The target was a NUDIX hydrolase from Bacillales: MFKHTTCLIKNNDRFLLLNRNKQPSMGVWNGVGGKIEENETPEECVIRETYEETGIHLENVTYVGNVVLESEYGSSGIYVFISEISDGIQLKTPVNIEEGILDWKSIEWILDENNQGIISHLKRYLPLILEGKYGLEHIFYYNGHSILDYKSIVISKNEIHKKYKI

The starting design was an 86-residue minibinder: MSKEFLDLLERIDNYLIKKYGKELLEEYFNEAVEEEPGFDPDDKFDMILVYLKVIDKFGEISVDDELKELKNELFDFRVEKVFFGR

Modelled complex:
Amino acid sequence: MFKHTTCLIKNNDRFLLLNRNKQPSMGVWNGVGGKIEENETPEECVIRETYEETGIHLENVTYVGNVVLESEYGSSGIYVFISEISDGIQLKTPVNIEEGILDWKSIEWILDENNQGIISHLKRYLPLILEGKYGLEHIFYYNGHSILDYKSIVISKNEIHKKYKI
Amino acid sequence: MSKEFLDLLERIDNYLIKKYGKELLEEYFNEAVEEEPGFDPDDKFDMILVYLKVIDKFGEISVDDELKELKNELFDFRVEKVFFGR
């Protein structure tokens, strides 16, 4: 079972992203999320991490699939959720938080071919999620530092129930 | 590099030294570094990859559940680096 979650927090044509960096100029933008705590479900983790990182209380989150690192040393990944929030959310950005910088980024900016400021995995799998293609495992094949290949596969109904314990 | 990461590397070193001796750990570490192009000992990701190689070299000797658990902890840092930039 995976030990991490991420949440794609959507409002209209924008996603709330976090630039987690130890050096302000060196980070890339990615989703909120983190490690699942003991006795915590992946859904509970998403809600907790989102509140801790953004101050937003998510009422509903939807499981949309997995993102997997496949390598010569093993395989592991993260659970991916989406949550749409209303226009009434008052989080003004950019804003500094303990973990980095939060900002609303447009889908157009995220998916720009030449954008090197966004985590490359998101550029590959987000279009499928926007098309409503849920229940996919997005597999990135690594050699050392480099991604060699990408595949998406359908997660079977029994495997989703077994992996997620829903 | 975080304290939690450095503590893990120390735990791996101590376990392998206790079980196999310092000389073999140094030999496998040097081999793993030689196999990693452009290794930088101050780069966390390079260290993760080298230690994963070292653990796999010792894993070829015997099935070792504690070493497997240490590898899983180390792989968690790879997941965090890759997907969260940590």

The binder's fourth helix lay across the target's strands around His4, Leu69 and Ser76, while its third helix met the loops bearing Tyr73 and His145. Every structure and binding outcome here was computed, and none was measured. Each step edited the best design so far, called the parent sequence.

## Step 1: L52Y

The binder's Leu52, in helix 3, rested against the target's Tyr73. With tyrosine there, predicted binding was reduced. The new ring still met Tyr73, but binder Lys71 lost its hydrogen bond to that residue's backbone, suggesting that the extra bulk disturbed the fit.

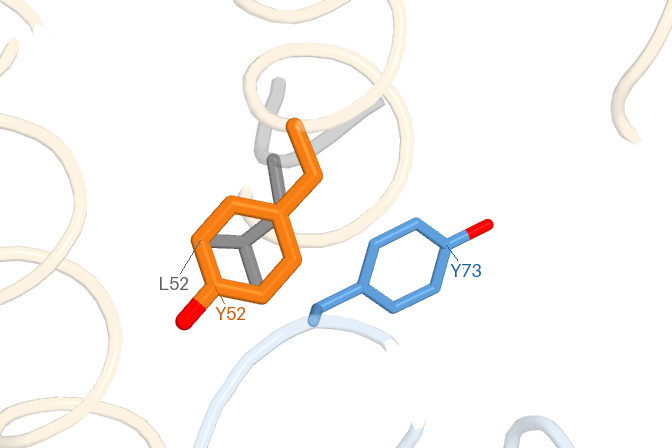
L52Y beside Tyr73, with the old side chain in gray, the new one in orange and the target's residues in blue. In every panel, a dashed line is a polar contact in that particular model; the text goes by what most predictions agree on, which may be fewer bonds.

## Step 2: F83A and F84I

In helix 4, Phe83 contacted the target's Val67, Val68, Leu69, Ile78 and His121, while Phe84 reached His4, Thr6, Arg20, Gly33 and Ile78. Computed binding went down sharply, and the binder could not be placed reliably. Removing both rings probably cost much buried surface, though neither edit can be blamed alone.

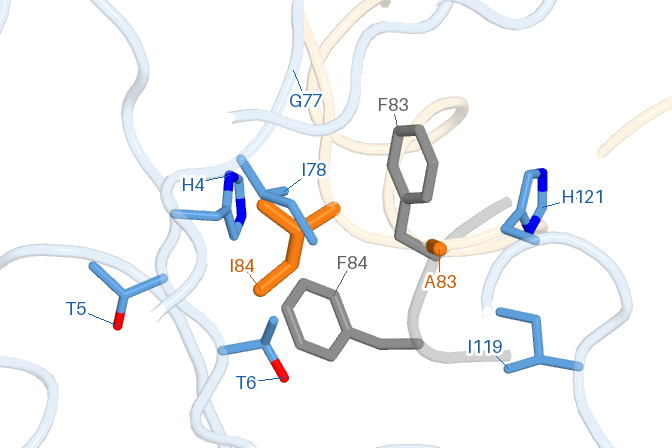
F83A and F84I laid onto the parent's pose, near the target's His4, Thr6, Ile78 and His121.

## Step 3: R78Y

The binder's Arg78 touched the target's Leu69 and hydrogen-bonded to Ser71 and the Gly144 backbone. Predicted binding was essentially unchanged by the edit, and the parent stayed. Tyrosine kept the Leu69 contact and the Gly144 bond, so a positive charge seemed dispensable here.

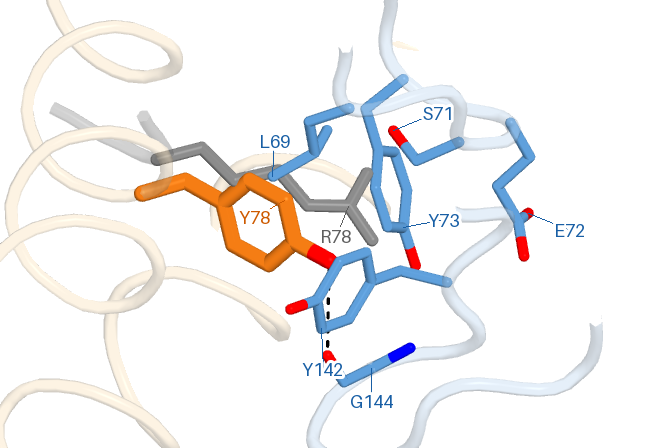
R78Y among the target's Leu69, Ser71, Tyr142 and Gly144.

## Step 4: K53M

Lys53, in helix 3, also leaned on the target's Tyr73. The methionine variant was predicted to bind worse. It still touched Tyr73, while binder Arg78 lost its bond to Gly144. Lysine's charge may suit an aromatic neighbor, but the contacts gave no clear explanation.

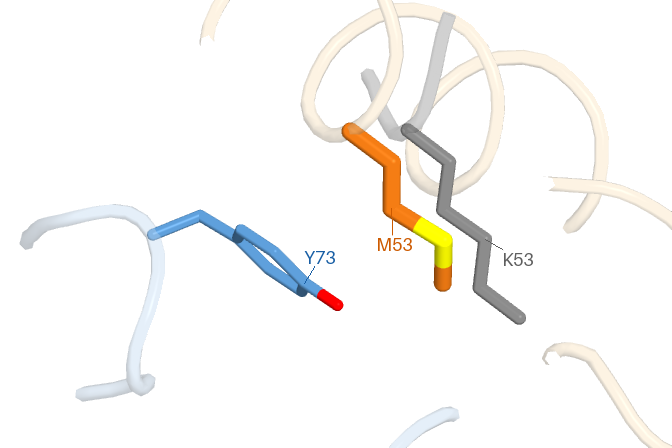
K53M next to the target's Tyr73.

## Step 5: E36Y

Glu36, in a binder loop, only grazed the target's His145. With tyrosine, computed binding stayed about level. A hydrogen bond to His145 appeared, but at this edge of the interface it may have been worth little against competing water.

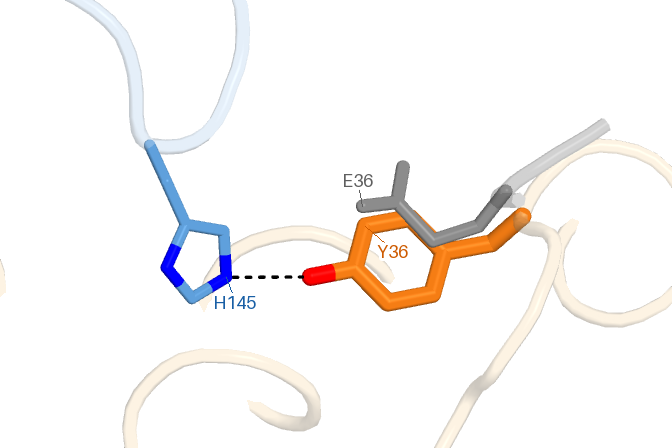
E36Y near the target's His145.

## Step 6: F45Y and F83A

The binder's Phe45 lay against the target's His145, and Phe83 against the patch around Leu69 and Ile78. The pair came out far behind in the prediction, with no dependable placement. F83A was shared with step 2, making it the likelier cause, although it was never tried alone.

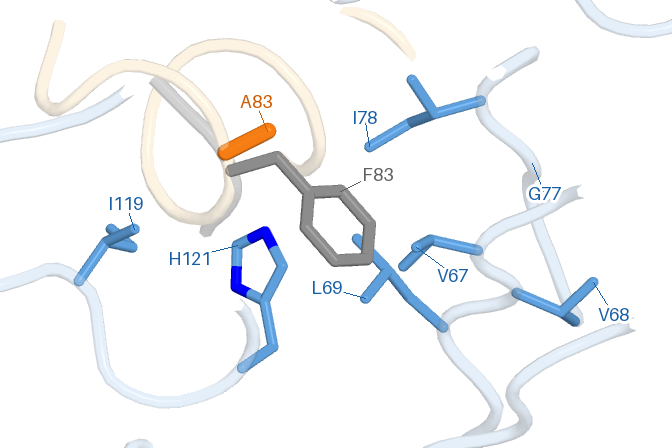
F83A facing the target's Val67, Leu69, Ile78 and His121.

## Step 7: F84P and G85I

Phe84 sat against the target's His4, Thr6 and Ile78, and the binder's Gly85 brushed Arg20 and Asn30. Predicted binding was greatly reduced, and the complex's arrangement became uncertain. Proline can distort a helix, and isoleucine lacks glycine's backbone freedom, so either could have upset the binder's tip.

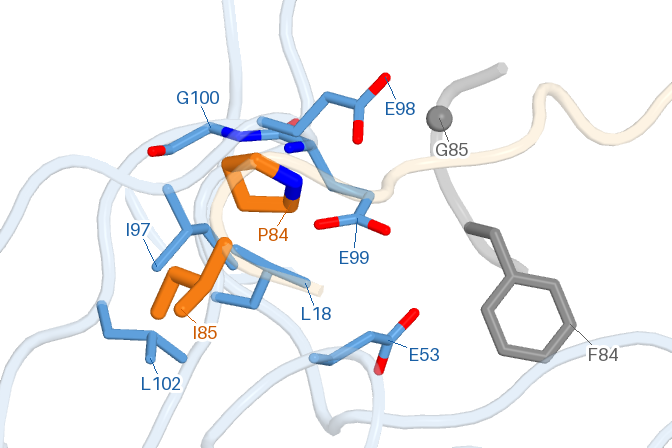
F84P and G85I laid onto the parent's pose, with the target's Leu18, Glu53 and Ile97 to Gly100.

## Step 8: E36L

This edit returned to the binder's Glu36 and its glancing contact with the target's His145. The variant came out roughly even with the parent. Leucine made no lasting contact with the target, further evidence that this position contributed little.

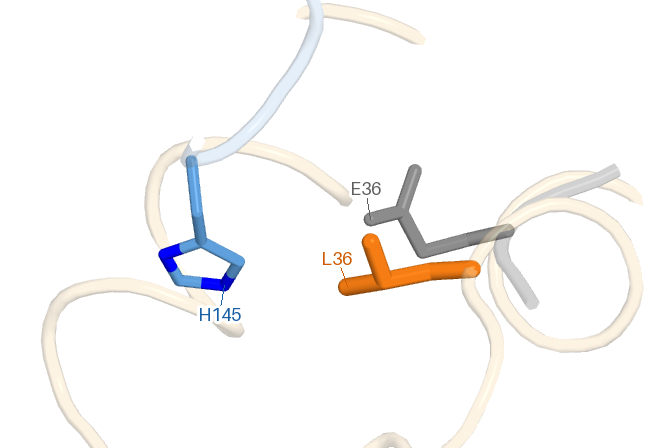
E36L near the target's His145.

## Step 9: R86E

The binder's terminal Arg86 formed a salt bridge with the target's Glu53 and lay against Arg20, despite their like charges. Computed binding went down with glutamate, which only skimmed the target's Lys22 and Gln23. Losing the bridge and the packing apparently outweighed any relief from repulsion.

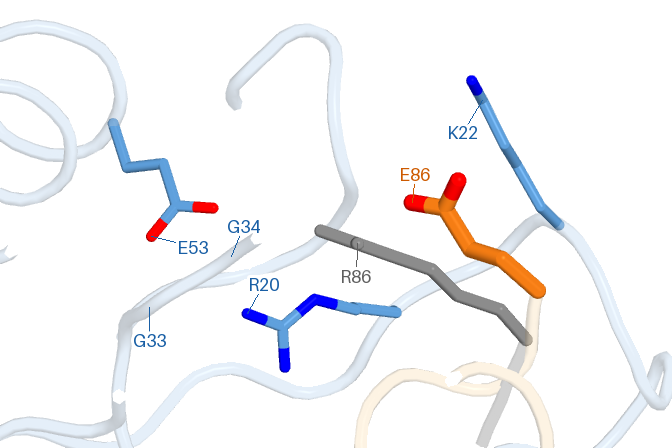
R86E with the target's Arg20, Lys22 and Glu53.

## Step 10: F75L

Phe75, in helix 4, spread over the target's Leu69 and the stretch from Tyr73 to Ser76. The leucine variant was predicted to bind better and became the parent sequence. Leu75 touched Gly74 and made a backbone hydrogen bond to Ser76. Binder Arg78 traded its Gly144 bond for bonds to the Leu69 and Gly74 backbones, while Asp76 lost a salt bridge to Lys35. A smaller, still hydrophobic side chain may have let the helix settle better against the strand.

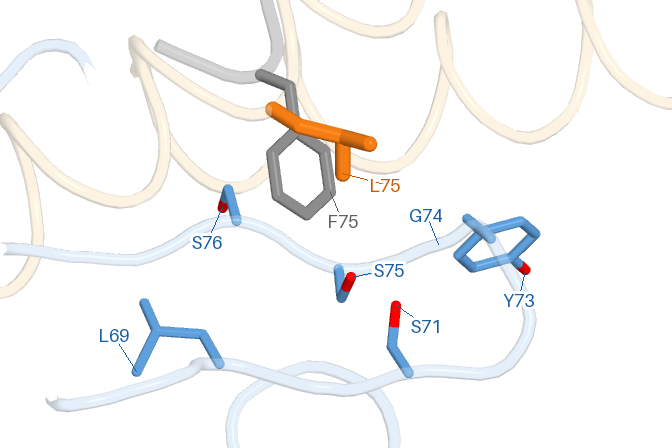
F75L over the target's Leu69 and Tyr73 to Ser76.

## Step 11: E80K

The binder's Glu80 rested on the target's His4. Reversing its charge sent computed binding far down and left the binder's position unresolved. The target's Lys3 and Lys35 lay in this region, so an added positive charge was plausibly repelled.

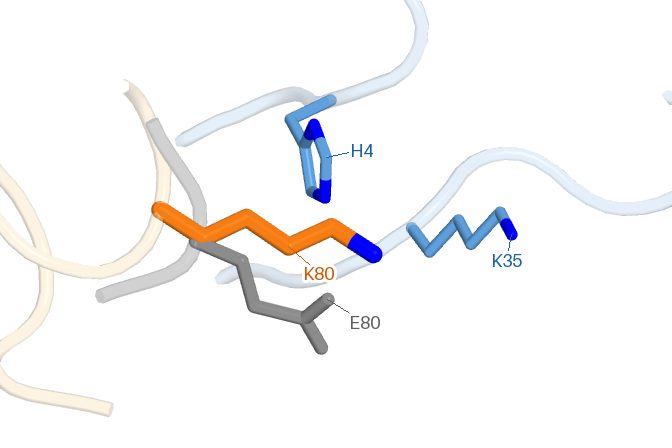
E80K laid onto the parent's pose, near the target's His4 and Lys35.

## Step 12: L49S

Leu49, in helix 3, covered the target's Gly144. Predicted binding was reduced with serine, which kept no stable contact with the target. It was probably too short and polar to cover the loop as leucine had.

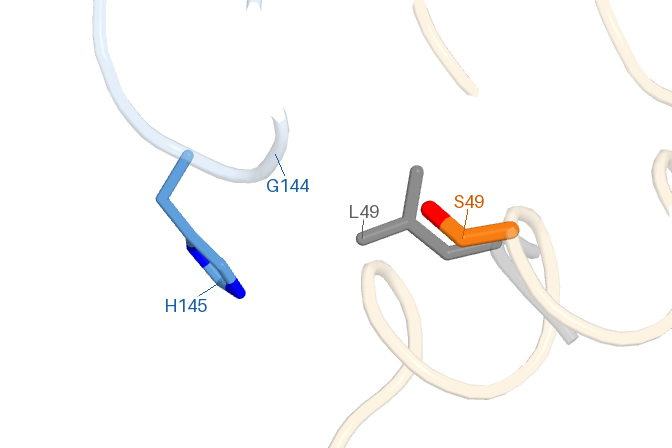
L49S opposite the target's Gly144 and His145.

## Step 13: D76L

In this parent, the binder's Asp76 lay against the target's Lys3. The leucine variant was predicted to bind much worse, and no trustworthy complex emerged. As in step 11, an acid had been removed beside a basic patch, which likely favored negative charge.

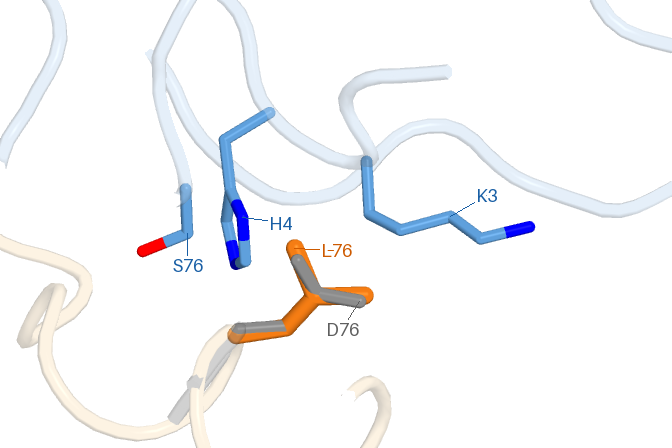
D76L laid onto the parent's pose, by the target's Lys3, His4 and Ser76.

## Step 14: F45L

The binder's Phe45 sat against the target's His145. With leucine, predicted binding was improved, and the edit was carried forward. Leu45 itself hardly reached His145, but binder Leu49 now did, and Asp76 gained a hydrogen bond to the target's Ser76 as Leu75 lost its own. The benefit may have come from this resettling.

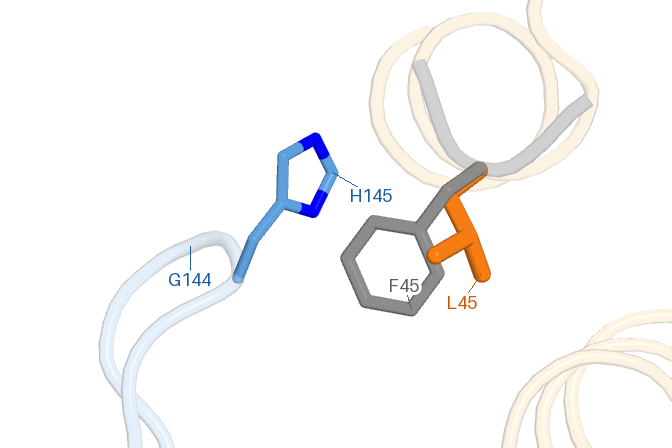
F45L beside the target's Gly144 and His145.

## Step 15: L75T

The binder's Leu75 now contacted the target's Gly74 and Ser75. Threonine came out behind in the prediction. It made only faint contact with Ser76, and binder Phe83 lost touch with Ile119. Alongside step 10, this suggested that position 75 preferred a medium-sized hydrophobic side chain.

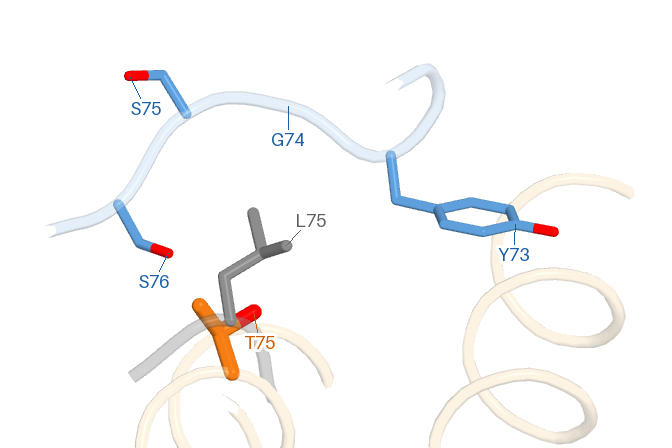
L75T along the target's Tyr73 to Ser76.

## Step 16: R78Y and F84L

Arg78 hydrogen-bonded to the target's Ser71 and the Leu69 and Gly74 backbones, while Phe84 touched His4, Arg20, Gly33, Gly34 and Ile78. Computed binding went up, and both edits were kept. Tyr78 lay against Leu69 and Tyr142 and bonded to the Gly144 backbone. Leu84 met His4, Thr6 and Gly33, with a backbone hydrogen bond to Arg20. The pair may have seated the helix more snugly. R78Y alone had been neutral, but in a different parent, so the credit could not be divided.

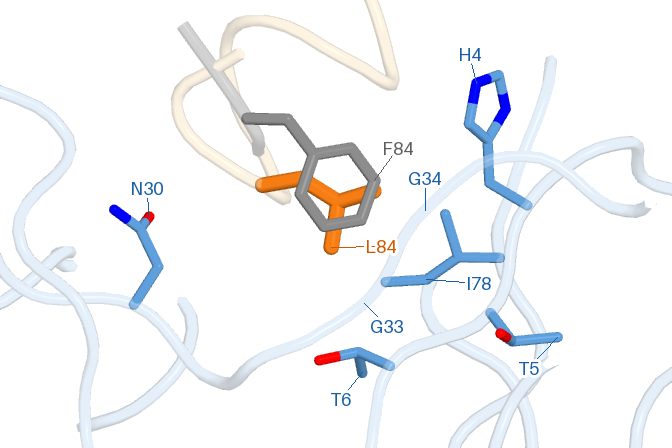
F84L among the target's His4, Thr6, Gly33 and Ile78.

## What this target wants

The best design carried F45L, F75L, R78Y and F84L. It was predicted to bind far better than the start, with a confidently modelled interface.

Its sequence was: MSKEFLDLLERIDNYLIKKYGKELLEEYFNEAVEEEPGFDPDDKLDMILVYLKVIDKFGEISVDDELKELKNELLDFYVEKVFLGR

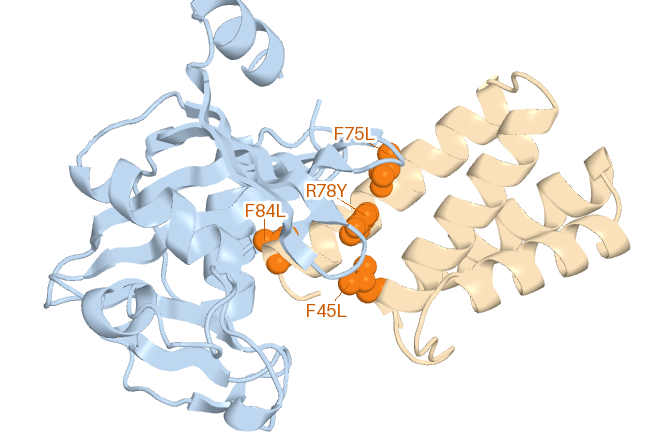
The final complex, with the target in pale blue, the binder in pale orange and the changed side chains as orange spheres.

The predictions favored an interface carried by the binder's fourth helix. Phe83 supplied a large ring for the target's patch of Val67, Leu69, Ile78 and Tyr142, and both variants that cut it to alanine fared badly. Around it, they favored leucine at 75 and the pairing of Tyr78 with Leu84. They also favored acids at 76 and 80, toward the target's Lys3 and His4, and arginine at 86, within reach of a target glutamate.

On the third helix, the predictions favored leucine at 45 and 49 by the target's Gly144 and His145, with Leu52 and Lys53 against Tyr73. Position 36 was indifferent to the edits tried. The changes they disfavored were small polar residues at 49 or 75, tyrosine at 52, methionine at 53, proline at 84 paired with isoleucine at 85, and losing or reversing the charges at 76, 80 and 86.